# Side-chain substitutions in a minibinder against cystatin A

The site on cystatin A, an inhibitor of cysteine proteases, posed the problem of recognizing a surface made largely of loops. Its glycines, prolines and aliphatic residues offered no side-chain hydrogen bonds, so much of its polar character lay in the backbone.

Target sequence: MIPGGLTDAKPATPEIQEMVNKFKTQLEEETNENYEEFEAVEYKTQVVAGINYYVKVRVGEDRYIHMKIFKPLPGQNQDLVLSGYQIDKSKNDELIGFQ

Starting binder, 80 residues: SAYDRMTPEEKRAFLPRFERALIAYYEQLTRQASYVINNFDRYSGEEKRQGLEALRLISDEMVLSVRYLQMVAEARRALQ

Two binder helices and their connecting loop faced the target's N-terminal segment (Met1 to Gly4), the hairpin around Val48, and the loop from Pro72 to Gln76. All structures and binding changes described here were predicted by computation, and none was observed experimentally. Each trial made a substitution in the running best and was compared with it. A substitution was carried forward only where stated.

Trial 1. The binder substitution p.Leu64Lys replaced a helix 2 leucine that lay against target Met1, Ile2 and Pro3. Predicted affinity fell relative to the starting design. Lysine retained only the Met1 contact, suggesting that a flexible, charged chain covered this nonpolar segment less well.

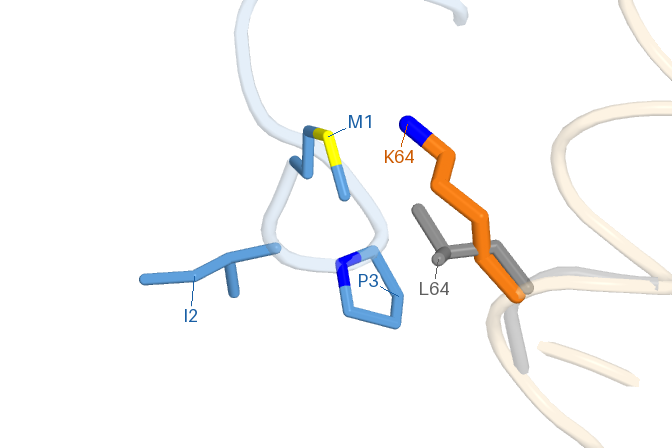
Binder p.Leu64Lys is shown with the old side chain in gray, the new one in orange, and target Met1, Ile2 and Pro3 in blue. Each close-up shows one of several predicted models, with close polar atoms joined by dashes; a bond that most other predictions lack is treated as absent in the text.

Trial 2. In the binder's connecting loop, p.Tyr43Phe removed the hydroxyl from a tyrosine that touched target Pro74 and hydrogen-bonded to its backbone. Computed binding went up, and the variant became the running best. Phenylalanine rested on Pro74 and Gly75, while binder Tyr35 gained a hydrogen bond to the Pro74 backbone and binder Val36 left target Leu73. The hydroxyl was probably dispensable because Tyr35 took over its role.

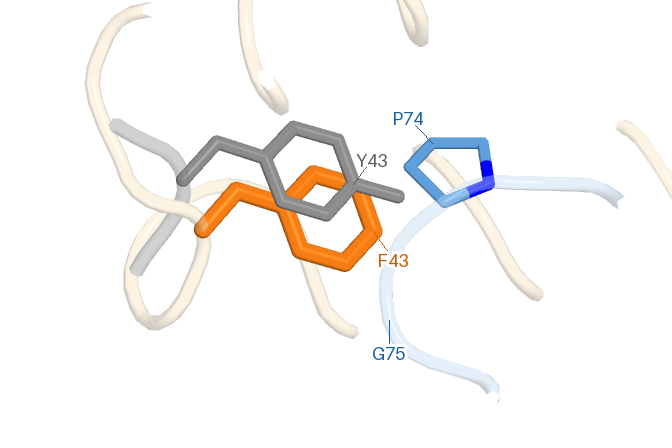
Binder p.Tyr43Phe is shown beside target Pro74 and Gly75.

Trial 3. The substitution p.Glu61Asp shortened a helix 2 glutamate that hydrogen-bonded to the target Gly4 backbone and touched Val47. Predicted affinity fell. Aspartate kept the hydrogen bond but no longer reached Val47, and binder Tyr25 switched its backbone bond from target Gly4 to Val47. Glutamate's extra methylene apparently allowed bonding and packing together.

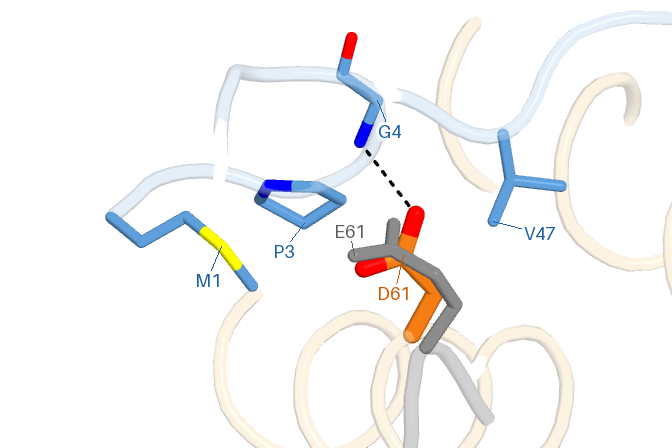
Binder p.Glu61Asp appears with target Met1, Pro3, Gly4 and Val47.

Trial 4. In helix 1, p.Leu22Ile moved the branch point of a side chain that contacted target Pro3. Computed binding was essentially unchanged, and leucine was kept. Isoleucine made no persistent target contact, which suggested that the original one contributed little.

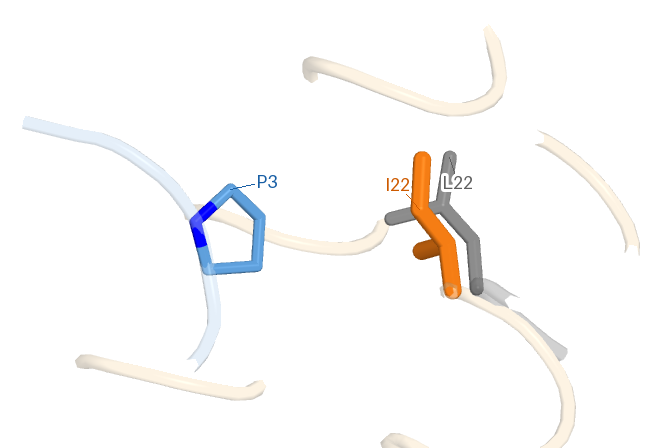
Binder p.Leu22Ile is shown near target Pro3.

Trial 5. The substitution p.Leu57Phe put an aromatic ring on helix 2, where leucine had met target Ile51. Predicted affinity fell sharply. The complex could not be modelled with confidence, so no contacts were available to explain the result. The ring may have been too bulky to fit against the target's strands.

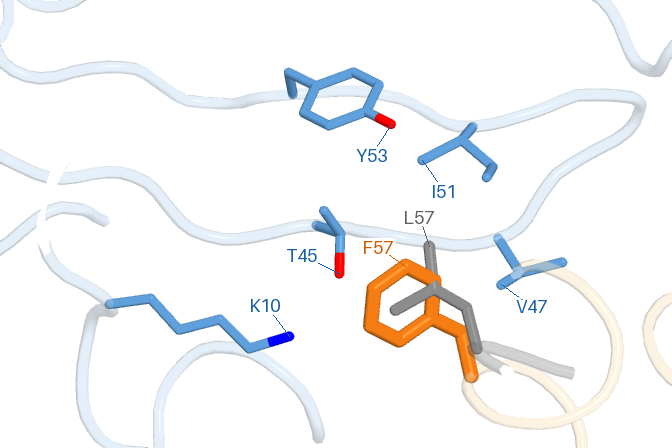
Binder p.Leu57Phe is drawn with target Lys10, Thr45, Val47, Ile51 and Tyr53.

Trial 6. The substitution p.Leu64Lys recurred, now alongside binder Phe43, again replacing the leucine that spanned target Met1, Ile2 and Pro3. Computed binding went down. Lysine once more touched only Met1, and a new contact between binder Tyr68 and that methionine apparently did not compensate.

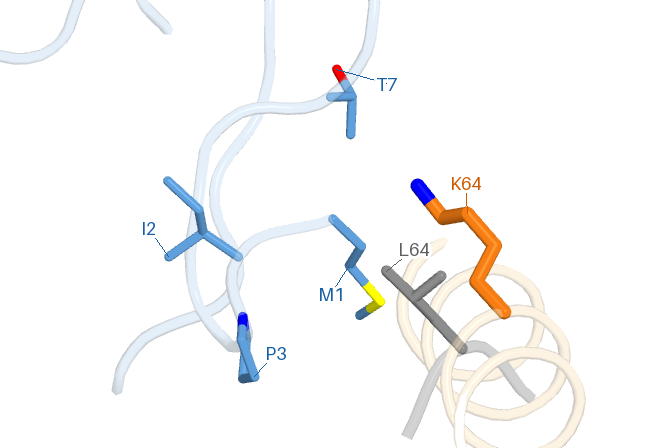
Binder p.Leu64Lys appears beside target Met1, Ile2, Pro3 and Thr7.

Trial 7. With p.Leu64Ile, the same leucine, lying across target Met1, Ile2 and Pro3, gave way to its isomer. The change was expected to reduce affinity. Isoleucine held Met1 and Pro3 but missed Ile2, implying that shape mattered here as well as hydrophobicity.

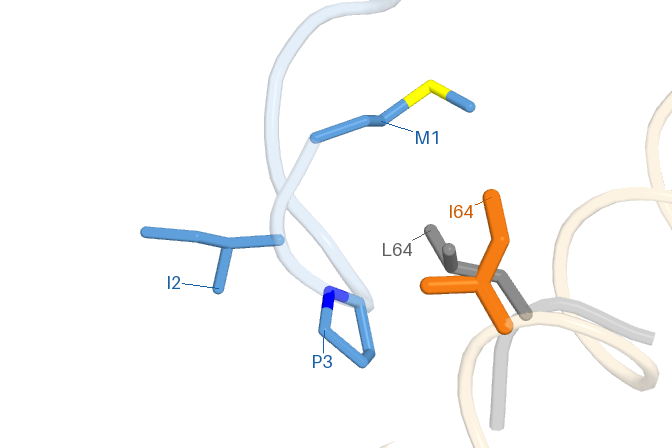
Binder p.Leu64Ile is shown with target Met1, Ile2 and Pro3.

Trial 8. The substitution p.Tyr35Asn replaced a helix 1 tyrosine that lay against target Leu73 and Gln76 and hydrogen-bonded to the backbone of Pro74 and Gly75. Computed binding went down steeply. Asparagine had no lasting target contact, and binder Gln50 lost touch with target Pro74. The small amide was probably too short to replace either the ring or its hydroxyl.

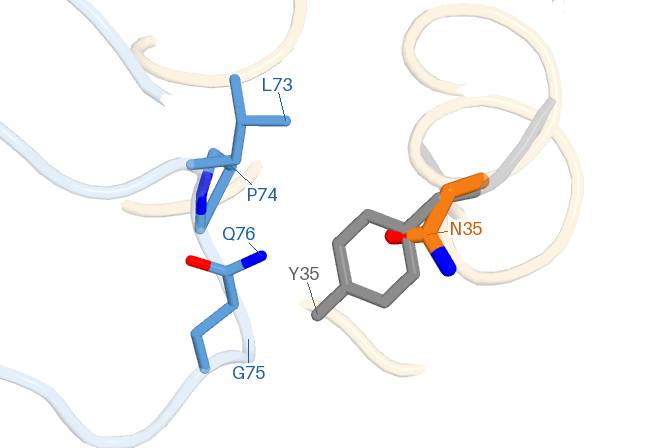
Binder p.Tyr35Asn is drawn with target Leu73, Pro74, Gly75 and Gln76.

Trial 9. In helix 1, p.Tyr25Arg exchanged a tyrosine that covered target Pro3 and Gly4 and hydrogen-bonded to the Gly4 backbone. Predicted affinity fell. Arginine bonded to the target Val47 backbone instead, and binder Tyr68 lost its hydrogen bond to target Met1. The new polar contact seemed a poor trade for the ring's packing.

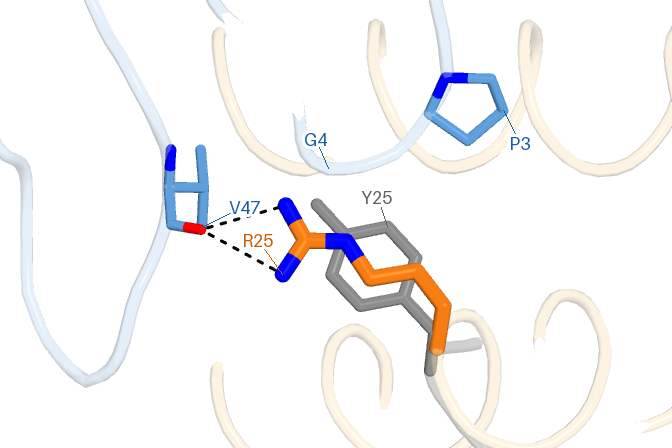
Binder p.Tyr25Arg appears with target Pro3, Gly4 and Val47.

Trial 10. The substitution p.Phe43Val shrank the binder loop residue that rested on target Pro74 and Gly75. Computed binding went down. Valine only grazed those residues, and binder Glu47, Gln50 and Tyr35 lost their interactions with Pro74. Although Tyr35 and binder Val36 gained other contacts nearby, a ring at position 43 appeared to seat this target loop better.

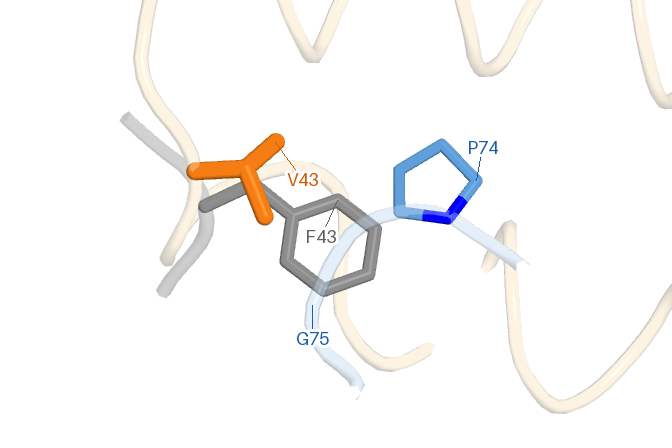
Binder p.Phe43Val is shown next to target Pro74 and Gly75.

Trial 11. In helix 1, p.Gln32Leu replaced a glutamine that hydrogen-bonded to the target Val48 backbone and touched Leu73. The substitution was expected to enhance affinity and joined Phe43 in the running best. Leucine contacted both target Ala49 and Leu73, and binder Val36 returned to Leu73. Nonpolar packing across the two target loops probably outweighed the hydrogen bonds to Val48 lost from this position and from binder Gln28.

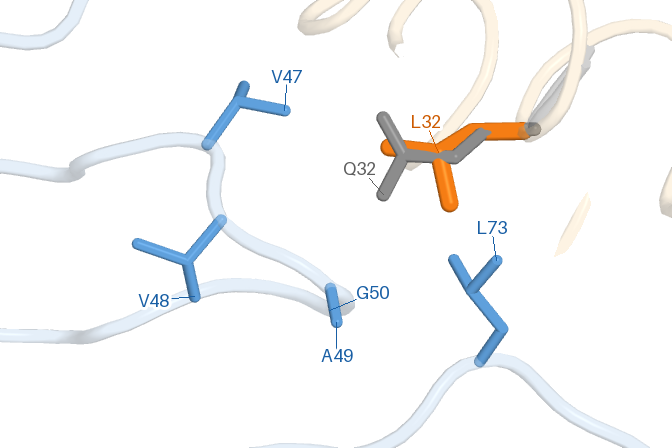
Binder p.Gln32Leu is drawn with target Val47 to Gly50 and Leu73.

Trial 12. The substitution p.Tyr68Asp replaced a helix 2 tyrosine that hydrogen-bonded to the target Met1 backbone and leaned on Ile2 and Pro3. Predicted affinity fell. Aspartate made no sustained target contact, and binder Tyr25 and Glu61 lost their hydrogen bonds to target Gly4. The target's N-terminus gained contacts with binder Tyr3 and Phe18, suggesting that it had shifted without the ring to hold it.

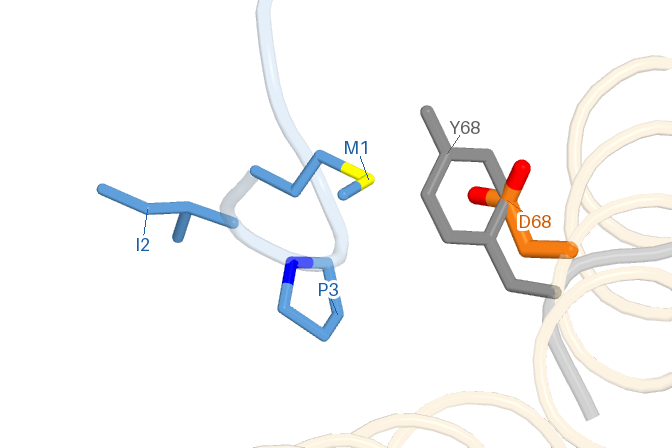
Binder p.Tyr68Asp appears beside target Met1, Ile2 and Pro3.

Trial 13. With p.Tyr25Thr, a small hydroxyl-bearing residue replaced the tyrosine that covered target Pro3 and Gly4 and bonded to the latter's backbone. Computed binding went down markedly. Threonine scarcely reached either residue, and binder Tyr35 lost its hydrogen bond to target Gly75. Together with the arginine result, this pointed to a need for a broad aromatic face.

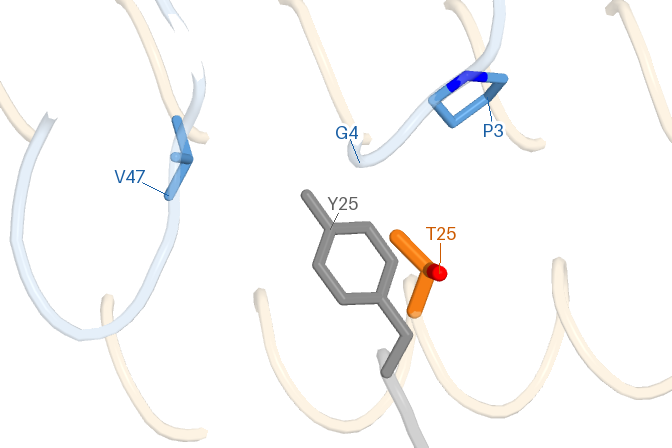
Binder p.Tyr25Thr is shown with target Pro3, Gly4 and Val47.

Trial 14. In helix 2, p.Gln50Trp enlarged a residue that lay against target Lys71. Predicted affinity rose, and Trp50 was carried forward with Leu32 and Phe43. Tryptophan contacted target Ile51, Tyr53, Lys71 and Pro74 and hydrogen-bonded to the Pro72 backbone. The indole probably suited this patch by combining a wide nonpolar surface with an NH donor. Elsewhere, target Glu15 lost both a salt bridge with binder Arg49 and a potentially repulsive approach to binder Glu46.

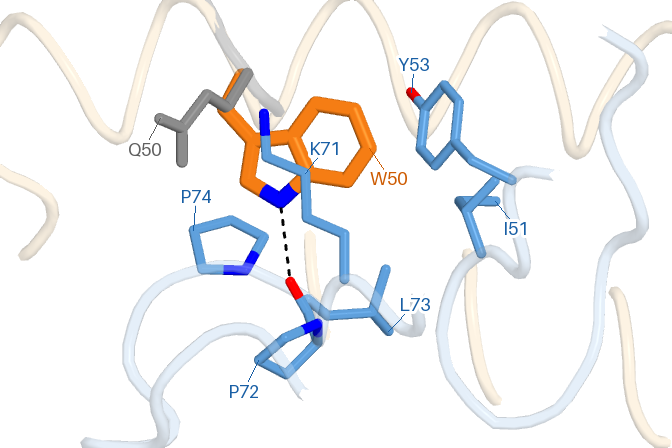
Binder p.Gln50Trp is drawn with target Ile51, Tyr53 and Lys71 to Pro74.

Trial 15. The substitution p.Ser65Ile added bulk to a helix 2 residue that only brushed target Pro3. It was expected to reduce affinity greatly. Isoleucine made fuller contact with Pro3, and binder Tyr25 gained a hydrogen bond to the target Val47 backbone. These gains did not explain the outcome, although crowding was one possibility.

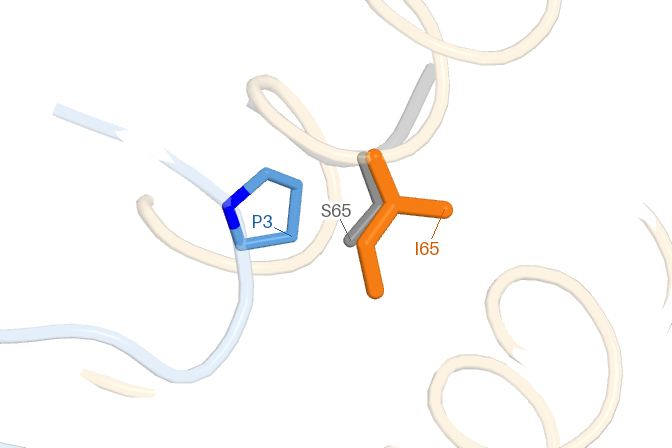
Binder p.Ser65Ile appears next to target Pro3.

Trial 16. Near the binder's N-terminus, p.Ala2Leu changed a loop residue with no regular target contact. Predicted affinity stayed about level, and alanine was retained. Leucine did not engage the target either, presumably because the position lay too far from the interface.

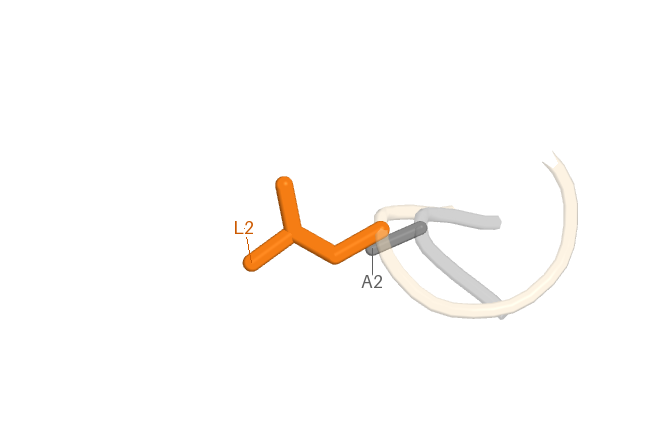
Binder p.Ala2Leu is shown with no target residue near enough to draw.

Trial 17. In helix 2, p.Gly51Trp placed a large side chain where glycine had made glancing contact with target Pro74. Computed binding went down sharply. Tryptophan touched target Lys71, Pro72, Leu73 and Pro74, but binder Tyr35 lost its packing against Leu73 and Gln76, and binder Val36 also left Leu73. The indole may have wedged the target loop away from helix 1.

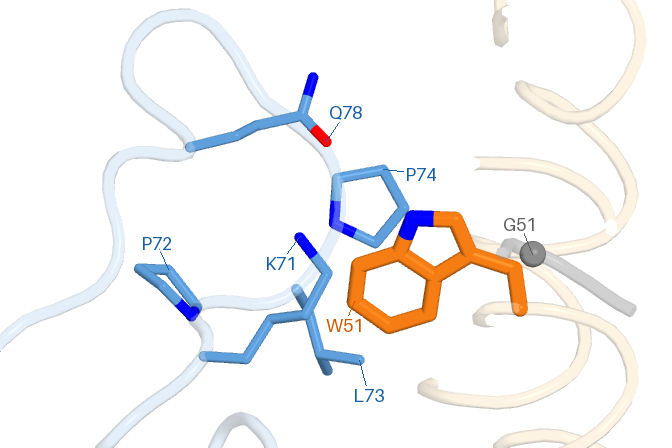
Binder p.Gly51Trp is drawn with target Lys71 to Pro74 and Gln78.

Trial 18. The substitution p.Tyr35Arg replaced the tyrosine that now touched target Leu73 and Gln76 and hydrogen-bonded to the Pro74 backbone. Predicted affinity fell. Arginine merely skimmed Leu73, and binder Phe43 lost contact with target Gly75. As with asparagine, a polar side chain without a ring seemed unable to support this loop.

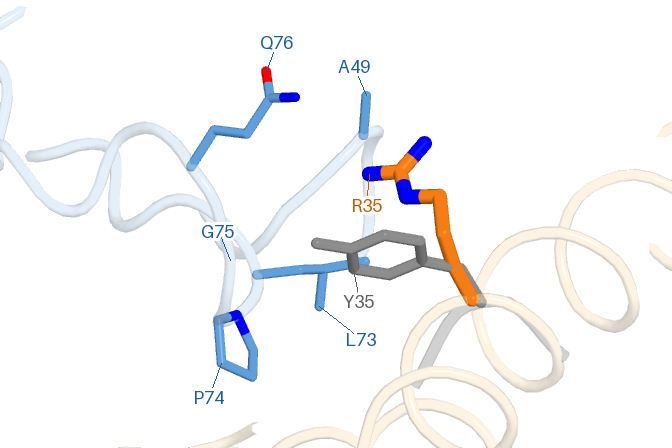
Binder p.Tyr35Arg appears with target Ala49 and Leu73 to Gln76.

Trial 19. With p.Leu64Met, an unbranched nonpolar chain replaced the leucine against target Met1, Ile2 and Pro3. Computed binding went down. Methionine reached only Met1, binder Glu61 lost its interactions with target Gly4 and Val47, and binder Leu32 left target Ala49, although other contacts formed with Met1 and Pro3. Every replacement at position 64 gave up target Ile2, suggesting a particular fit for leucine's branched tip.

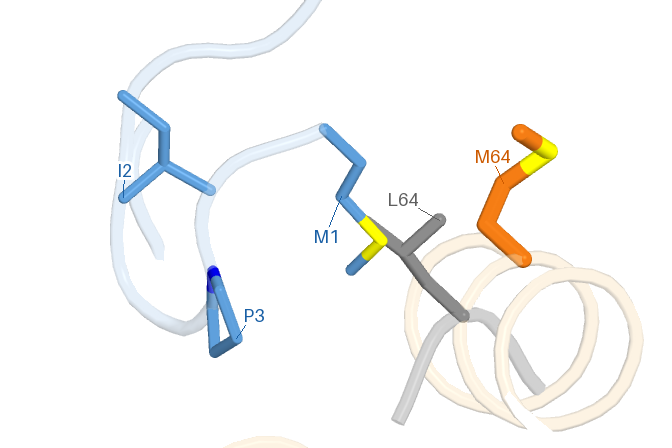
Binder p.Leu64Met is shown beside target Met1, Ile2 and Pro3.

The best design overall carried p.Gln32Leu + p.Tyr43Phe + p.Gln50Trp, and its predicted affinity was far above that of the starting binder.

Final sequence: SAYDRMTPEEKRAFLPRFERALIAYYEQLTRLASYVINNFDRFSGEEKRWGLEALRLISDEMVLSVRYLQMVAEARRALQ

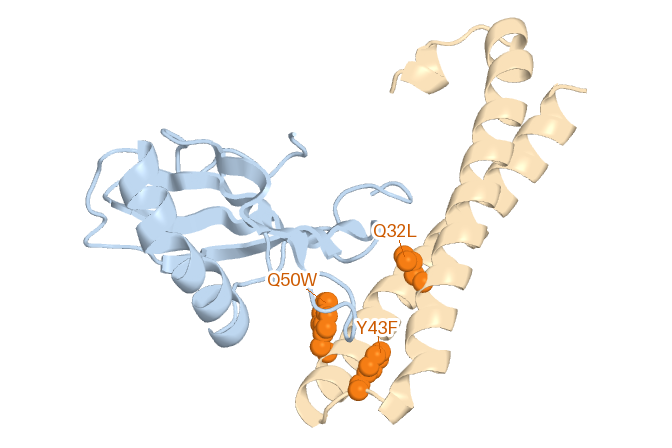
The whole final complex is shown with the target in pale blue, the binder in pale orange, and side chains that differ from the start as orange spheres.

Overall, the predictions favored closely fitted nonpolar and aromatic side chains, with hydrogen bonds directed at the target's backbone. At the target's N-terminal segment, they favored tyrosines at binder positions 25 and 68, leucine at 64, and a glutamate at 61 long enough to reach both target Gly4 and Val47. At the hairpin and neighboring strands, they favored leucines at binder positions 32 and 57 and tryptophan at 50. Around target Leu73 and Pro74, Trp50 was joined by a tyrosine at binder position 35 and a ring at 43 that needed no hydroxyl.

The predictions disfavored replacing these aromatic residues with small or charged ones, shortening binder Glu61, and even conservative changes to binder Leu64. They also strongly disfavored the bulkier residues tried at binder Gly51, Leu57 and Ser65. Added bulk raised computed binding at position 50, where it extended the interface and left the neighboring packing intact, but extra contact alone did not ensure a predicted gain.